A single tryptophan gives this site its character: no other residue of its kind meets the binder, and it lies among oily and charged neighbours on the helical face of the target, a STAS/SEC14 domain-containing protein from Hymenobacter. The binder is a minibinder of 69 residues folded into three helices. Everything said here about contacts and outcomes comes from structures predicted by computer and judged at the modelled interface; nothing was measured in a laboratory.

Target sequence: MYMKILYSDDCVQVVLHDNGYRTALEVNWLNRCTGEELQRATVQAIMLARRHQVNAWIANDQGLGKLSLVDMHWAEQMLENMHRDLGLDRFALLMSDLPHNREKFSPYIQKYTKPHSPLELNLFEDIGTARAWALDPQ

Starting binder sequence: MKPDEIFEELKKLGLYDTALKRAKEYVEAKELYEKGKISKKEVEEKAKKSAIAMSKFMKTMKELDDKER

The predicted pose of the binder on its target:
Amino acid sequence: MYMKILYSDDCVQVVLHDNGYRTALEVNWLNRCTGEELQRATVQAIMLARRHQVNAWIANDQGLGKLSLVDMHWAEQMLENMHRDLGLDRFALLMSDLPHNREKFSPYIQKYTKPHSPLELNLFEDIGTARAWALDPQ
Amino acid sequence: MKPDEIFEELKKLGLYDTALKRAKEYVEAKELYEKGKISKKEVEEKAKKSAIAMSKFMKTMKELDDKER
């Protein structure tokens, strides 16, 4: 098991996980990050995922700020482009702890939790469980 | 080019501002449609423009990223 912090600032920490079978990029949102900082950091995370050829994404949204509808649309558009372009097959989501975010983002999540979705999206309450699932060779 | 530099280049090219503008227009249109104030066709046009702008933003981001490798 290999774990490396690829990038860190006040808004986000990006961690690479590699167990020899699968590679996952873990994005930990911090300090109620929103808006342009969120959008910029998402682009940076995508480029790191490309450079490391990851199979899975772990989104730890627990530290996200209150997202606008524009932020949520931006995130959904990014997700659609990511699974197509990166070859991601798993997306582990630790949902934001803000009720507003949970309620407003739910419709965007439902698209990828349907049976037979090419991208498998699952919700977690624990980062360790999310990592185990994302990195499971099965 | 570092990831921060690529994002700044996307802004310099106007691609971030355009993608953001189209996203805002779509969100506003969707809300107005839900209130019955505009047609479904108008919302769908805004959705298309937002998707096109995002696609160009992402394509250019990947092209710039590929040049750094």

The tryptophan is the target's W74. In the starting model, the binder's Y16 and A19 (helix 2) and M54 and F57 (helix 3) all lay against it. To one side, the binder's F7 and K11 (helix 1) met the target's E36, R40 and V43. To the other, helix 3 ran past a charged stretch, where the binder's K62, D65 and D66 paired with the target's D85, R50 and R51. In each round, substitutions were made in the running best, and the result was compared with it.

### Round 1: S55R and K62L

Both substitutions fell on helix 3, one putting a long charged side chain in place of a small polar one, the other an oily side chain in place of a charged one. Flag on S55R with K62L: possible affinity gain, as predicted. S55 had made no steady contact with the target. R55 formed a salt bridge with D85 and a hydrogen bond with N81, and lay along R84 despite the like charge. K62 had held its own salt bridge with D85; L62 lost that but stayed against R50 and D85, and its backbone hydrogen-bonded to R50. The new arginine may have more than replaced the lost lysine pairing, though the two effects were not separated. Both substitutions were carried forward.

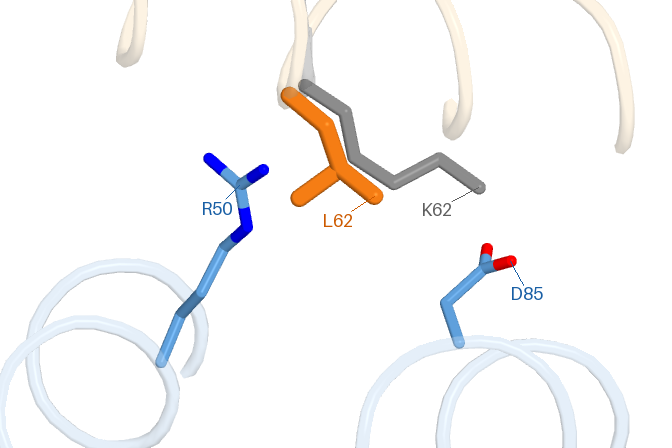
K62L beside the target's R50 and D85, with the old side chain in gray, the new one in orange and the target's residues in blue. These views use one predicted model apiece and draw its polar contacts as dashes; the description keeps to bonds found in a majority of the models.

### Round 2: K11E and Y26P

K11E reversed a charge on helix 1, and Y26P placed a proline within helix 2. If you make K11E and Y26P in this binder, predicted binding to the target goes down. K11 had paired with E36 while sitting near the like-charged R40. E11 turned this around, pairing with R40 but crowding E36, and the binder's E8 lost its own salt bridge with R40. P26 still touched H73, as Y26 had. A likely reason is that two binder glutamates now competed for one arginine, leaving E36 unpaired; strain from the proline cannot be excluded. The running best was unchanged.

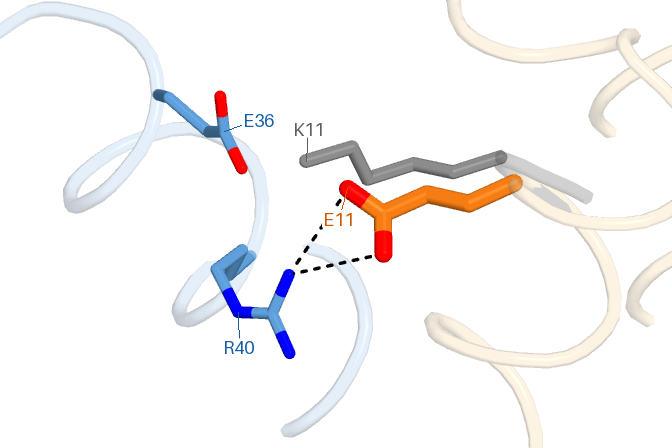
K11E beside the target's E36 and R40.

### Round 3: L20W and D65E

L20W enlarged an oily side chain on helix 2, while D65E lengthened an acid on helix 3 without changing its charge. Binding verdict, L20W and D65E in the binder: steady, by prediction. L20 had only grazed V70 and W74, and W20 settled firmly against both. E65 kept all that D65 had: contact with M47 and salt bridges with R50 and R51. The retained charge probably explains why position 65 took the change quietly; why the fuller tryptophan contact brought no gain is not clear from the contacts. Neither substitution was kept.

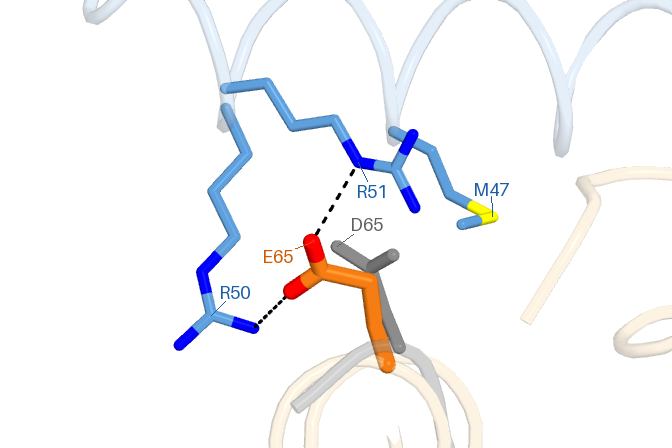
D65E beside the target's M47, R50 and R51.

### Round 4: Y26E and L62I

Y26E exchanged an aromatic side chain on helix 2 for an acid, and L62I swapped one oily side chain on helix 3 for another of the same size. With Y26E and L62I in place, binding to the target is predicted to be weaker than for the running best. E26 stayed against H73 and added a hydrogen bond to it, but the binder's S50 lost its own bond to that histidine. I62 still lay against R50 and D85, without the backbone hydrogen bond to R50 that L62 had made. The gain at H73 was thus probably more an exchange than an addition. The running best stood.

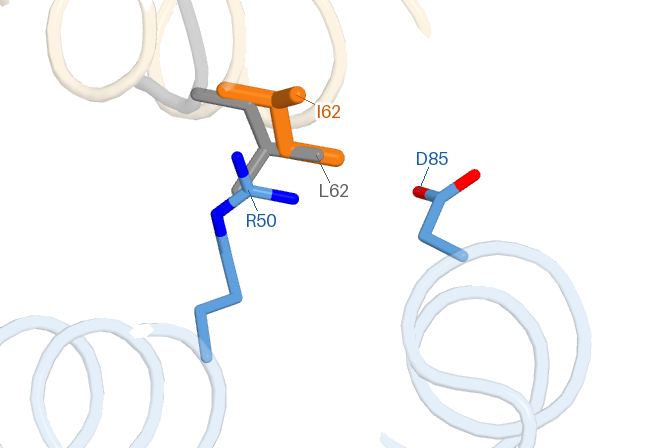
L62I beside the target's R50 and D85.

### Round 5: D4S and F7T

Both changes were on helix 1: D4S removed a charge, and F7T replaced an aromatic ring with a small, partly polar side chain. Flag on D4S with F7T: possible affinity loss, as predicted. F7 had covered E36, R40 and V43, whereas T7 reached only R40. Position 4 made only glancing contact before and after. Further off, Y16 lost E36 and A19 lost W74. Threonine is probably too small to cover the oily V43 as phenylalanine did. Neither change was kept.

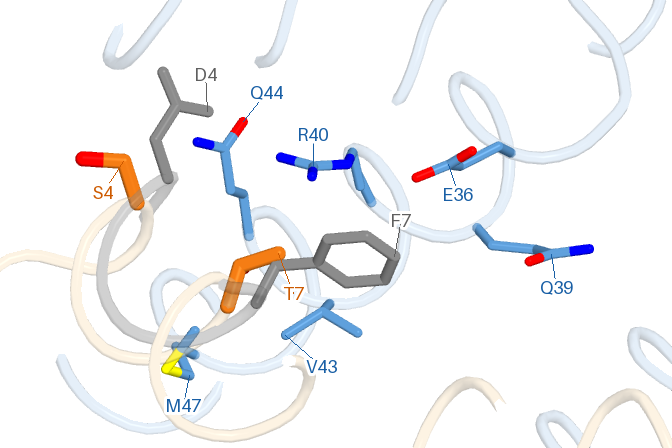
F7T and D4S beside the target's E36, Q39, R40, V43, Q44 and M47.

### Round 6: A23P and D65E

A23P put a proline in the middle of helix 2, and D65E returned on helix 3. If you make A23P and D65E in this binder, predicted binding to the target goes down sharply. P23 actually gained firmer contact with H73 than A23 had. E65 kept M47 and R51 but lost its salt bridge with R50, and Y16 and A19 both came away from W74. Because D65E had passed quietly in round 3, the proline is the likelier cause: it disrupts helices, and the lost tryptophan contacts were on its own helix. The running best was unchanged.

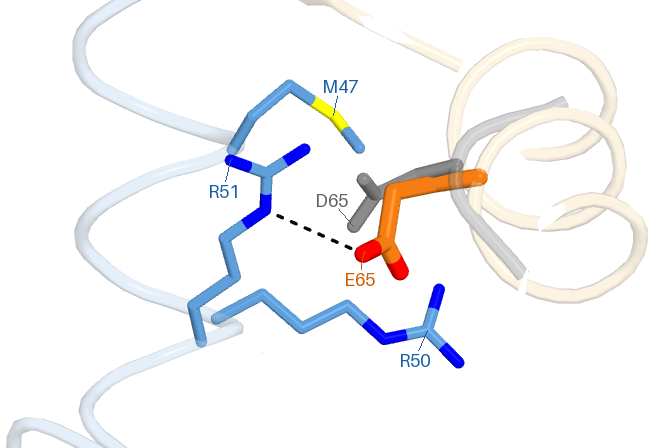
D65E beside the target's M47, R50 and R51, in the round that also carried A23P.

### Round 7: Y16W and R55H

Y16W exchanged one aromatic side chain for a larger one on helix 2, and R55H shortened a basic side chain on helix 3. Binding verdict, Y16W and R55H in the binder: much worsened, by prediction. W16 lay against the same residues as Y16: E36, Q39 and W74. H55 only brushed N81 and R84, giving up the arginine's salt bridge with D85 and hydrogen bond with N81. Losing that charge pairing may have hurt, but the contacts do not explain so large a fall. Both substitutions were dropped.

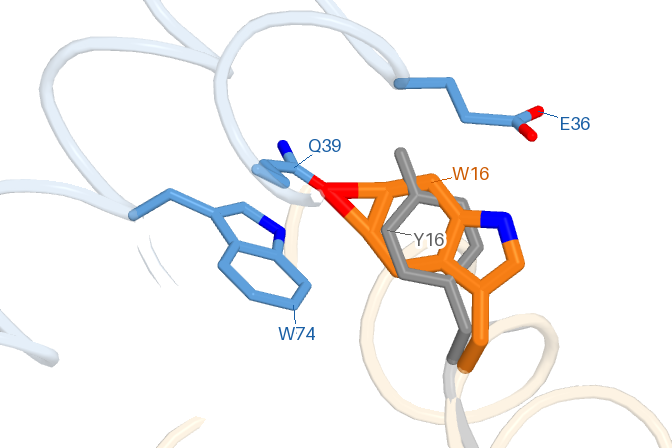
Y16W beside the target's E36, Q39 and W74.

### Round 8: A19I and R55F

A19I added oily bulk on helix 2, and R55F replaced a charged side chain on helix 3 with an aromatic one. With A19I and R55F in place, binding to the target is predicted to be weaker than for the running best. I19 stayed on W74, but Y16 lost it. F55 kept only R84, losing N81 and the salt bridge with D85. The binder's S50 gained hydrogen bonds to Q77, while M58 gave up I46 and M82 for M78. A phenylalanine cannot pair with an acid, which may account for part of the loss. The running best stood.

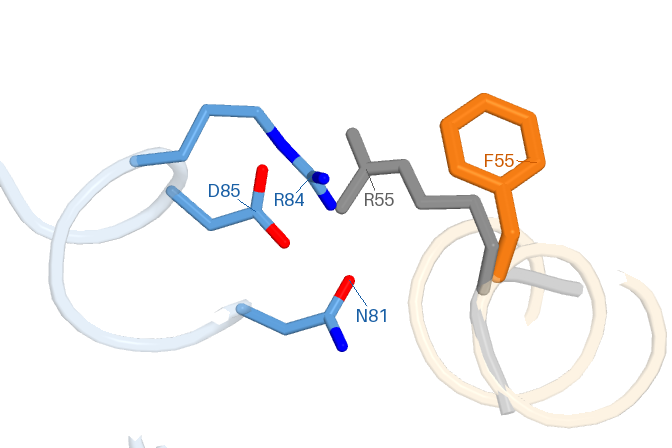
R55F beside the target's N81, R84 and D85.

### Round 9: F7S and S50P

F7S cut an aromatic side chain on helix 1 down to a small polar one, and S50P set a proline on helix 3. Flag on F7S with S50P: possible affinity loss, as predicted. S7 merely grazed R40 and V43 and no longer reached E36. P50 rested on H73 where S50 had hydrogen-bonded to it. L10 and K11 picked up contacts with V43 and E36, but Y16, A19 and F57 all lost W74. Serine probably left the oily patch at V43 poorly covered, much as threonine had in round 5. Neither substitution was kept.

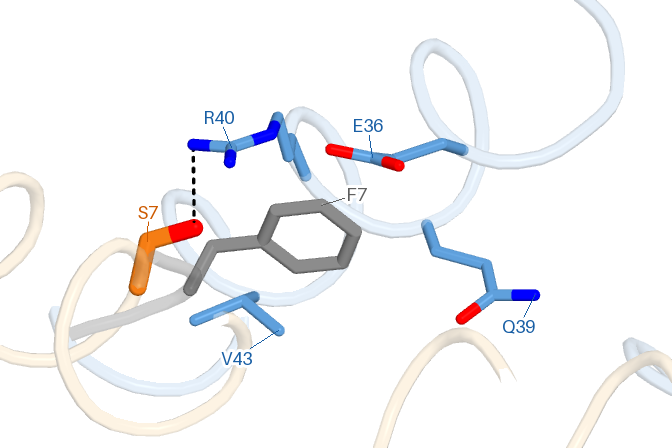
F7S beside the target's E36, Q39, R40 and V43.

### Round 10: R55H and L62E

Both substitutions were on helix 3: R55H came back, now beside L62E, which put an acid where an oily side chain had been. If you make R55H and L62E in this binder, predicted binding to the target goes down. H55 again only skimmed N81 and R84. E62 still touched R50 and D85, but its charge now sat near the like charge of D85, and the backbone hydrogen bond to R50 was gone. M58 also lost I46, M82 and D85. The likely reason is that D85 lost a positive partner and gained a negative neighbour. The running best was unchanged.

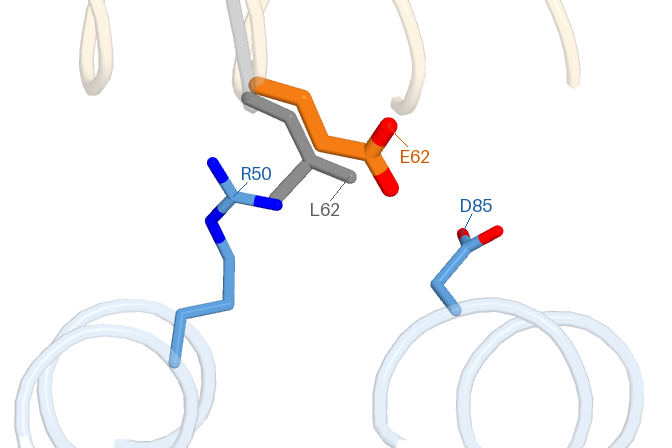
L62E beside the target's R50 and D85.

### Round 11: P3A and M58F

P3A removed a proline near the start of helix 1, and M58F replaced a flexible oily side chain on helix 3 with an aromatic ring. Binding verdict, P3A and M58F in the binder: improved, by prediction. F58 kept M58's contacts with I46, N81, M82 and D85 and added M78 and L86. A3 exchanged M47 for V43 while holding Q44, and the nearby D4 formed a salt bridge with R40. The broader oily contact of F58 may have helped, but the pair was never split. Both substitutions joined R55 and L62 in the running best.

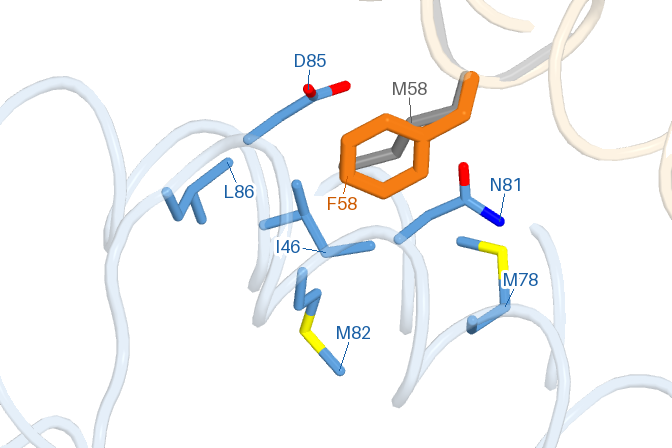
M58F beside the target's I46, M78, N81, M82, D85 and L86.

### Round 12: K30E and M54S

K30E reversed a charge on helix 2, and M54S replaced an oily side chain on helix 3 with a small polar one. With K30E and M54S in place, binding to the target is predicted to be about the same as for the running best. K30 had only skirted Y108, and E30 met nothing steadily. S54 lost W74 and M78 but kept Q77 and hydrogen-bonded to N81, while S50 gained hydrogen bonds to Q77. The new polar contacts may have offset the lost oily ones. Neither change was kept.

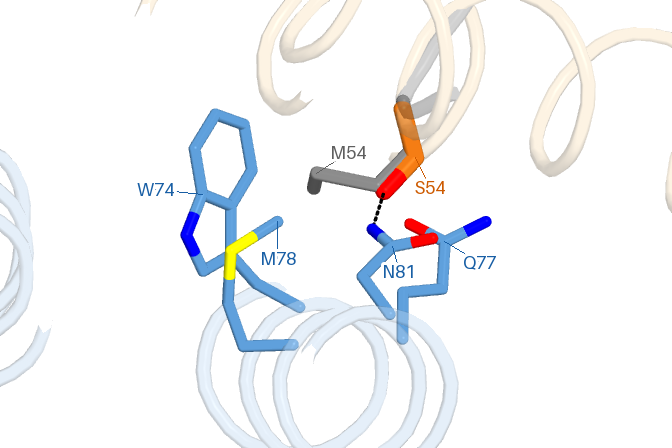
M54S beside the target's W74, Q77, M78 and N81.

### Round 13: A23I and M54S

A23I added oily bulk on helix 2, and M54S was tried again on helix 3. Flag on A23I with M54S: possible no-op for affinity, as predicted. I23 lay against V70, H73 and W74, where A23 had only grazed the first two. S54 kept Q77 alone, L20 lost W74 and F58 lost M78. Oily contact gained on one helix may have balanced that lost on the other. The running best stood.

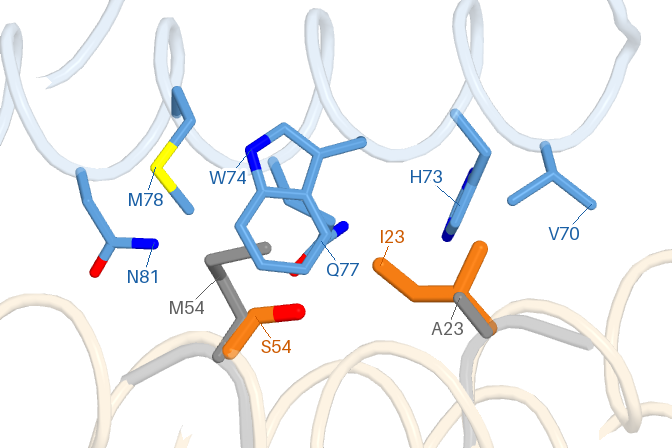
M54S and A23I beside the target's V70, H73, W74, Q77, M78 and N81.

### Round 14: K30E and D65E

This round joined two substitutions seen before, K30E on helix 2 and D65E on helix 3. If you make K30E and D65E in this binder, predicted binding to the target stays put. E30 again had no steady partner. E65 kept M47 and both salt bridges, with R50 and R51. Little of the interface had changed, which fits the result. Neither was carried forward.

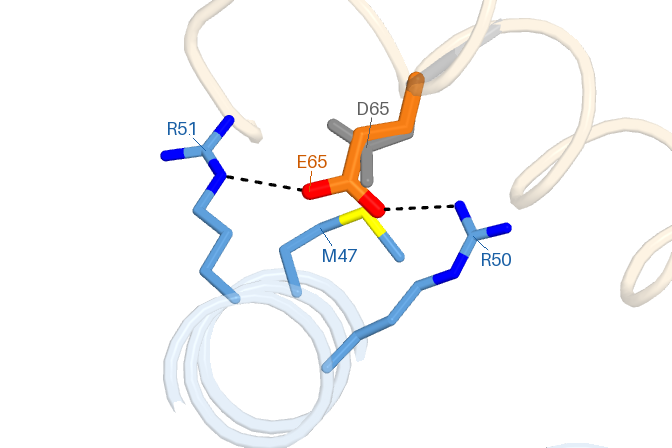
D65E beside the target's M47, R50 and R51, in the round that also carried K30E.

### Round 15: I6V and M61F

I6V trimmed an oily side chain on helix 1, and M61F put an aromatic ring on helix 3. Binding verdict, I6V and M61F in the binder: steady, by prediction. V6 still met M47, and F61 met the same V43, I46 and M47 as M61 had. F58 lost I46, and L62 lost its backbone hydrogen bond to R50. Both positions stayed oily, which probably kept the balance. The running best was unchanged.

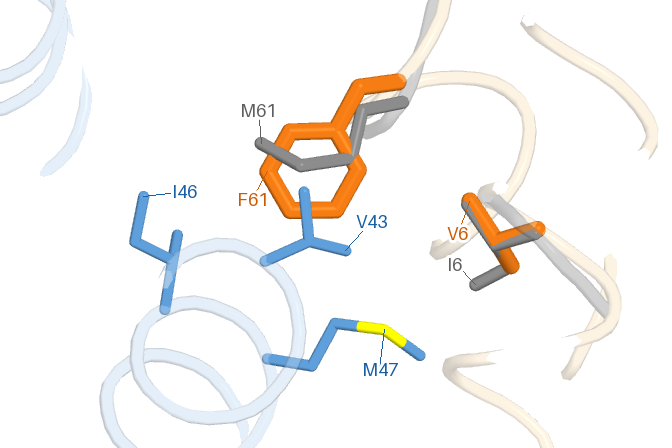
M61F and I6V beside the target's V43, I46 and M47.

### Round 16: A19V and L20F

Two neighbours on helix 2 grew larger, A19V and L20F. With A19V and L20F in place, binding to the target is predicted to be about the same as for the running best. V19 only grazed W74, F20 moved from W74 to V70, and Y16 lost both E36 and W74. With so much contact lost around the tryptophan, the contacts do not explain why the prediction held level. Neither substitution was kept.

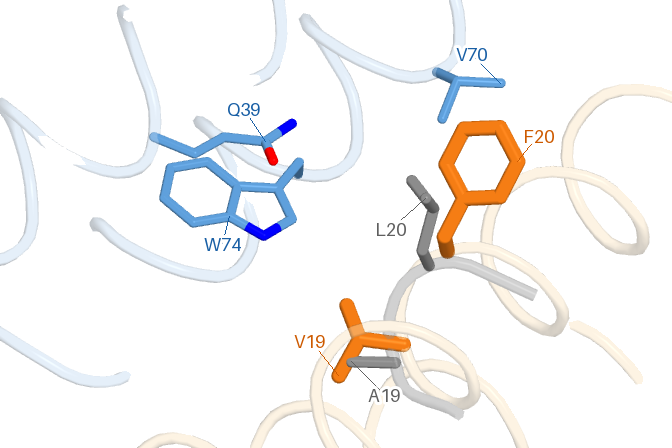
L20F and A19V beside the target's Q39, V70 and W74.

### Round 17: L20A and E31Y

L20A shrank an oily side chain on helix 2, and E31Y replaced an acid further along it with an aromatic. Flag on L20A with E31Y: possible no-op for affinity, as predicted. A20 just grazed W74, and Y31 lost E31's contact with L69. Y16 exchanged its hydrogen bond with Q39 for one to the backbone of E36. Both positions probably sit where the interface asks little of them. The running best stood.

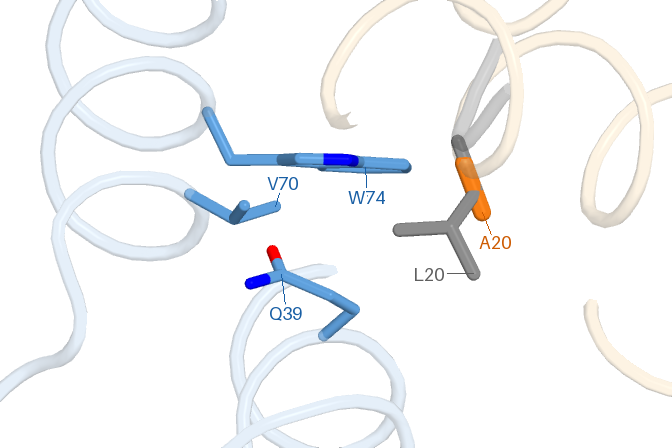
L20A beside the target's Q39, V70 and W74.

### The final design and what the target wants

The overall best was the design from round 11, carrying S55R, K62L, P3A and M58F, and it was predicted to bind better than the start.

Final binder sequence: MKADEIFEELKKLGLYDTALKRAKEYVEAKELYEKGKISKKEVEEKAKKSAIAMRKFFKTMLELDDKER

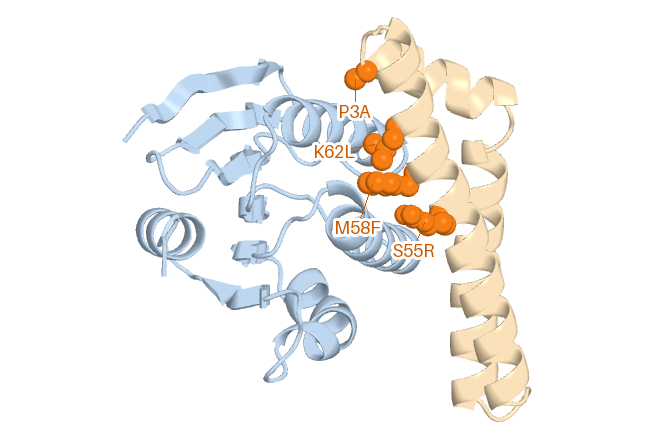
The whole final complex, with the target in pale blue, the binder in pale orange and the side chains that differ from the start as orange spheres.

The predictions favor a binder that meets oily surface with oily or aromatic side chains and each charge with its opposite. Position 7 favors phenylalanine over V43, since both rounds with a small polar replacement lost ground. Position 58 favors a large oily side chain, and phenylalanine there was part of a gain shared with P3A. Position 55 favors arginine, facing D85 and N81: histidine and phenylalanine appeared only in losing rounds, though always with a partner. Leucine looks suitable at 62, where isoleucine and glutamate also lost in company. Lysine at 11 suits E36, and an acid at 65, either aspartate or glutamate, suits R50 and R51.

Other positions look forgiving. Position 20 took tryptophan, phenylalanine or alanine without a clear shift, serine at 54 was tolerated twice, and position 30 took a reversed charge. More contact was not always rewarded.

What to avoid is clearest for proline within the helices: 23, 26 and 50 each took one in a losing round, with the largest fall at 23. It also seems wise not to bring negative charge towards E36 or D85. Since every round changed two residues, these remain leanings, and single substitutions would be the way to test them.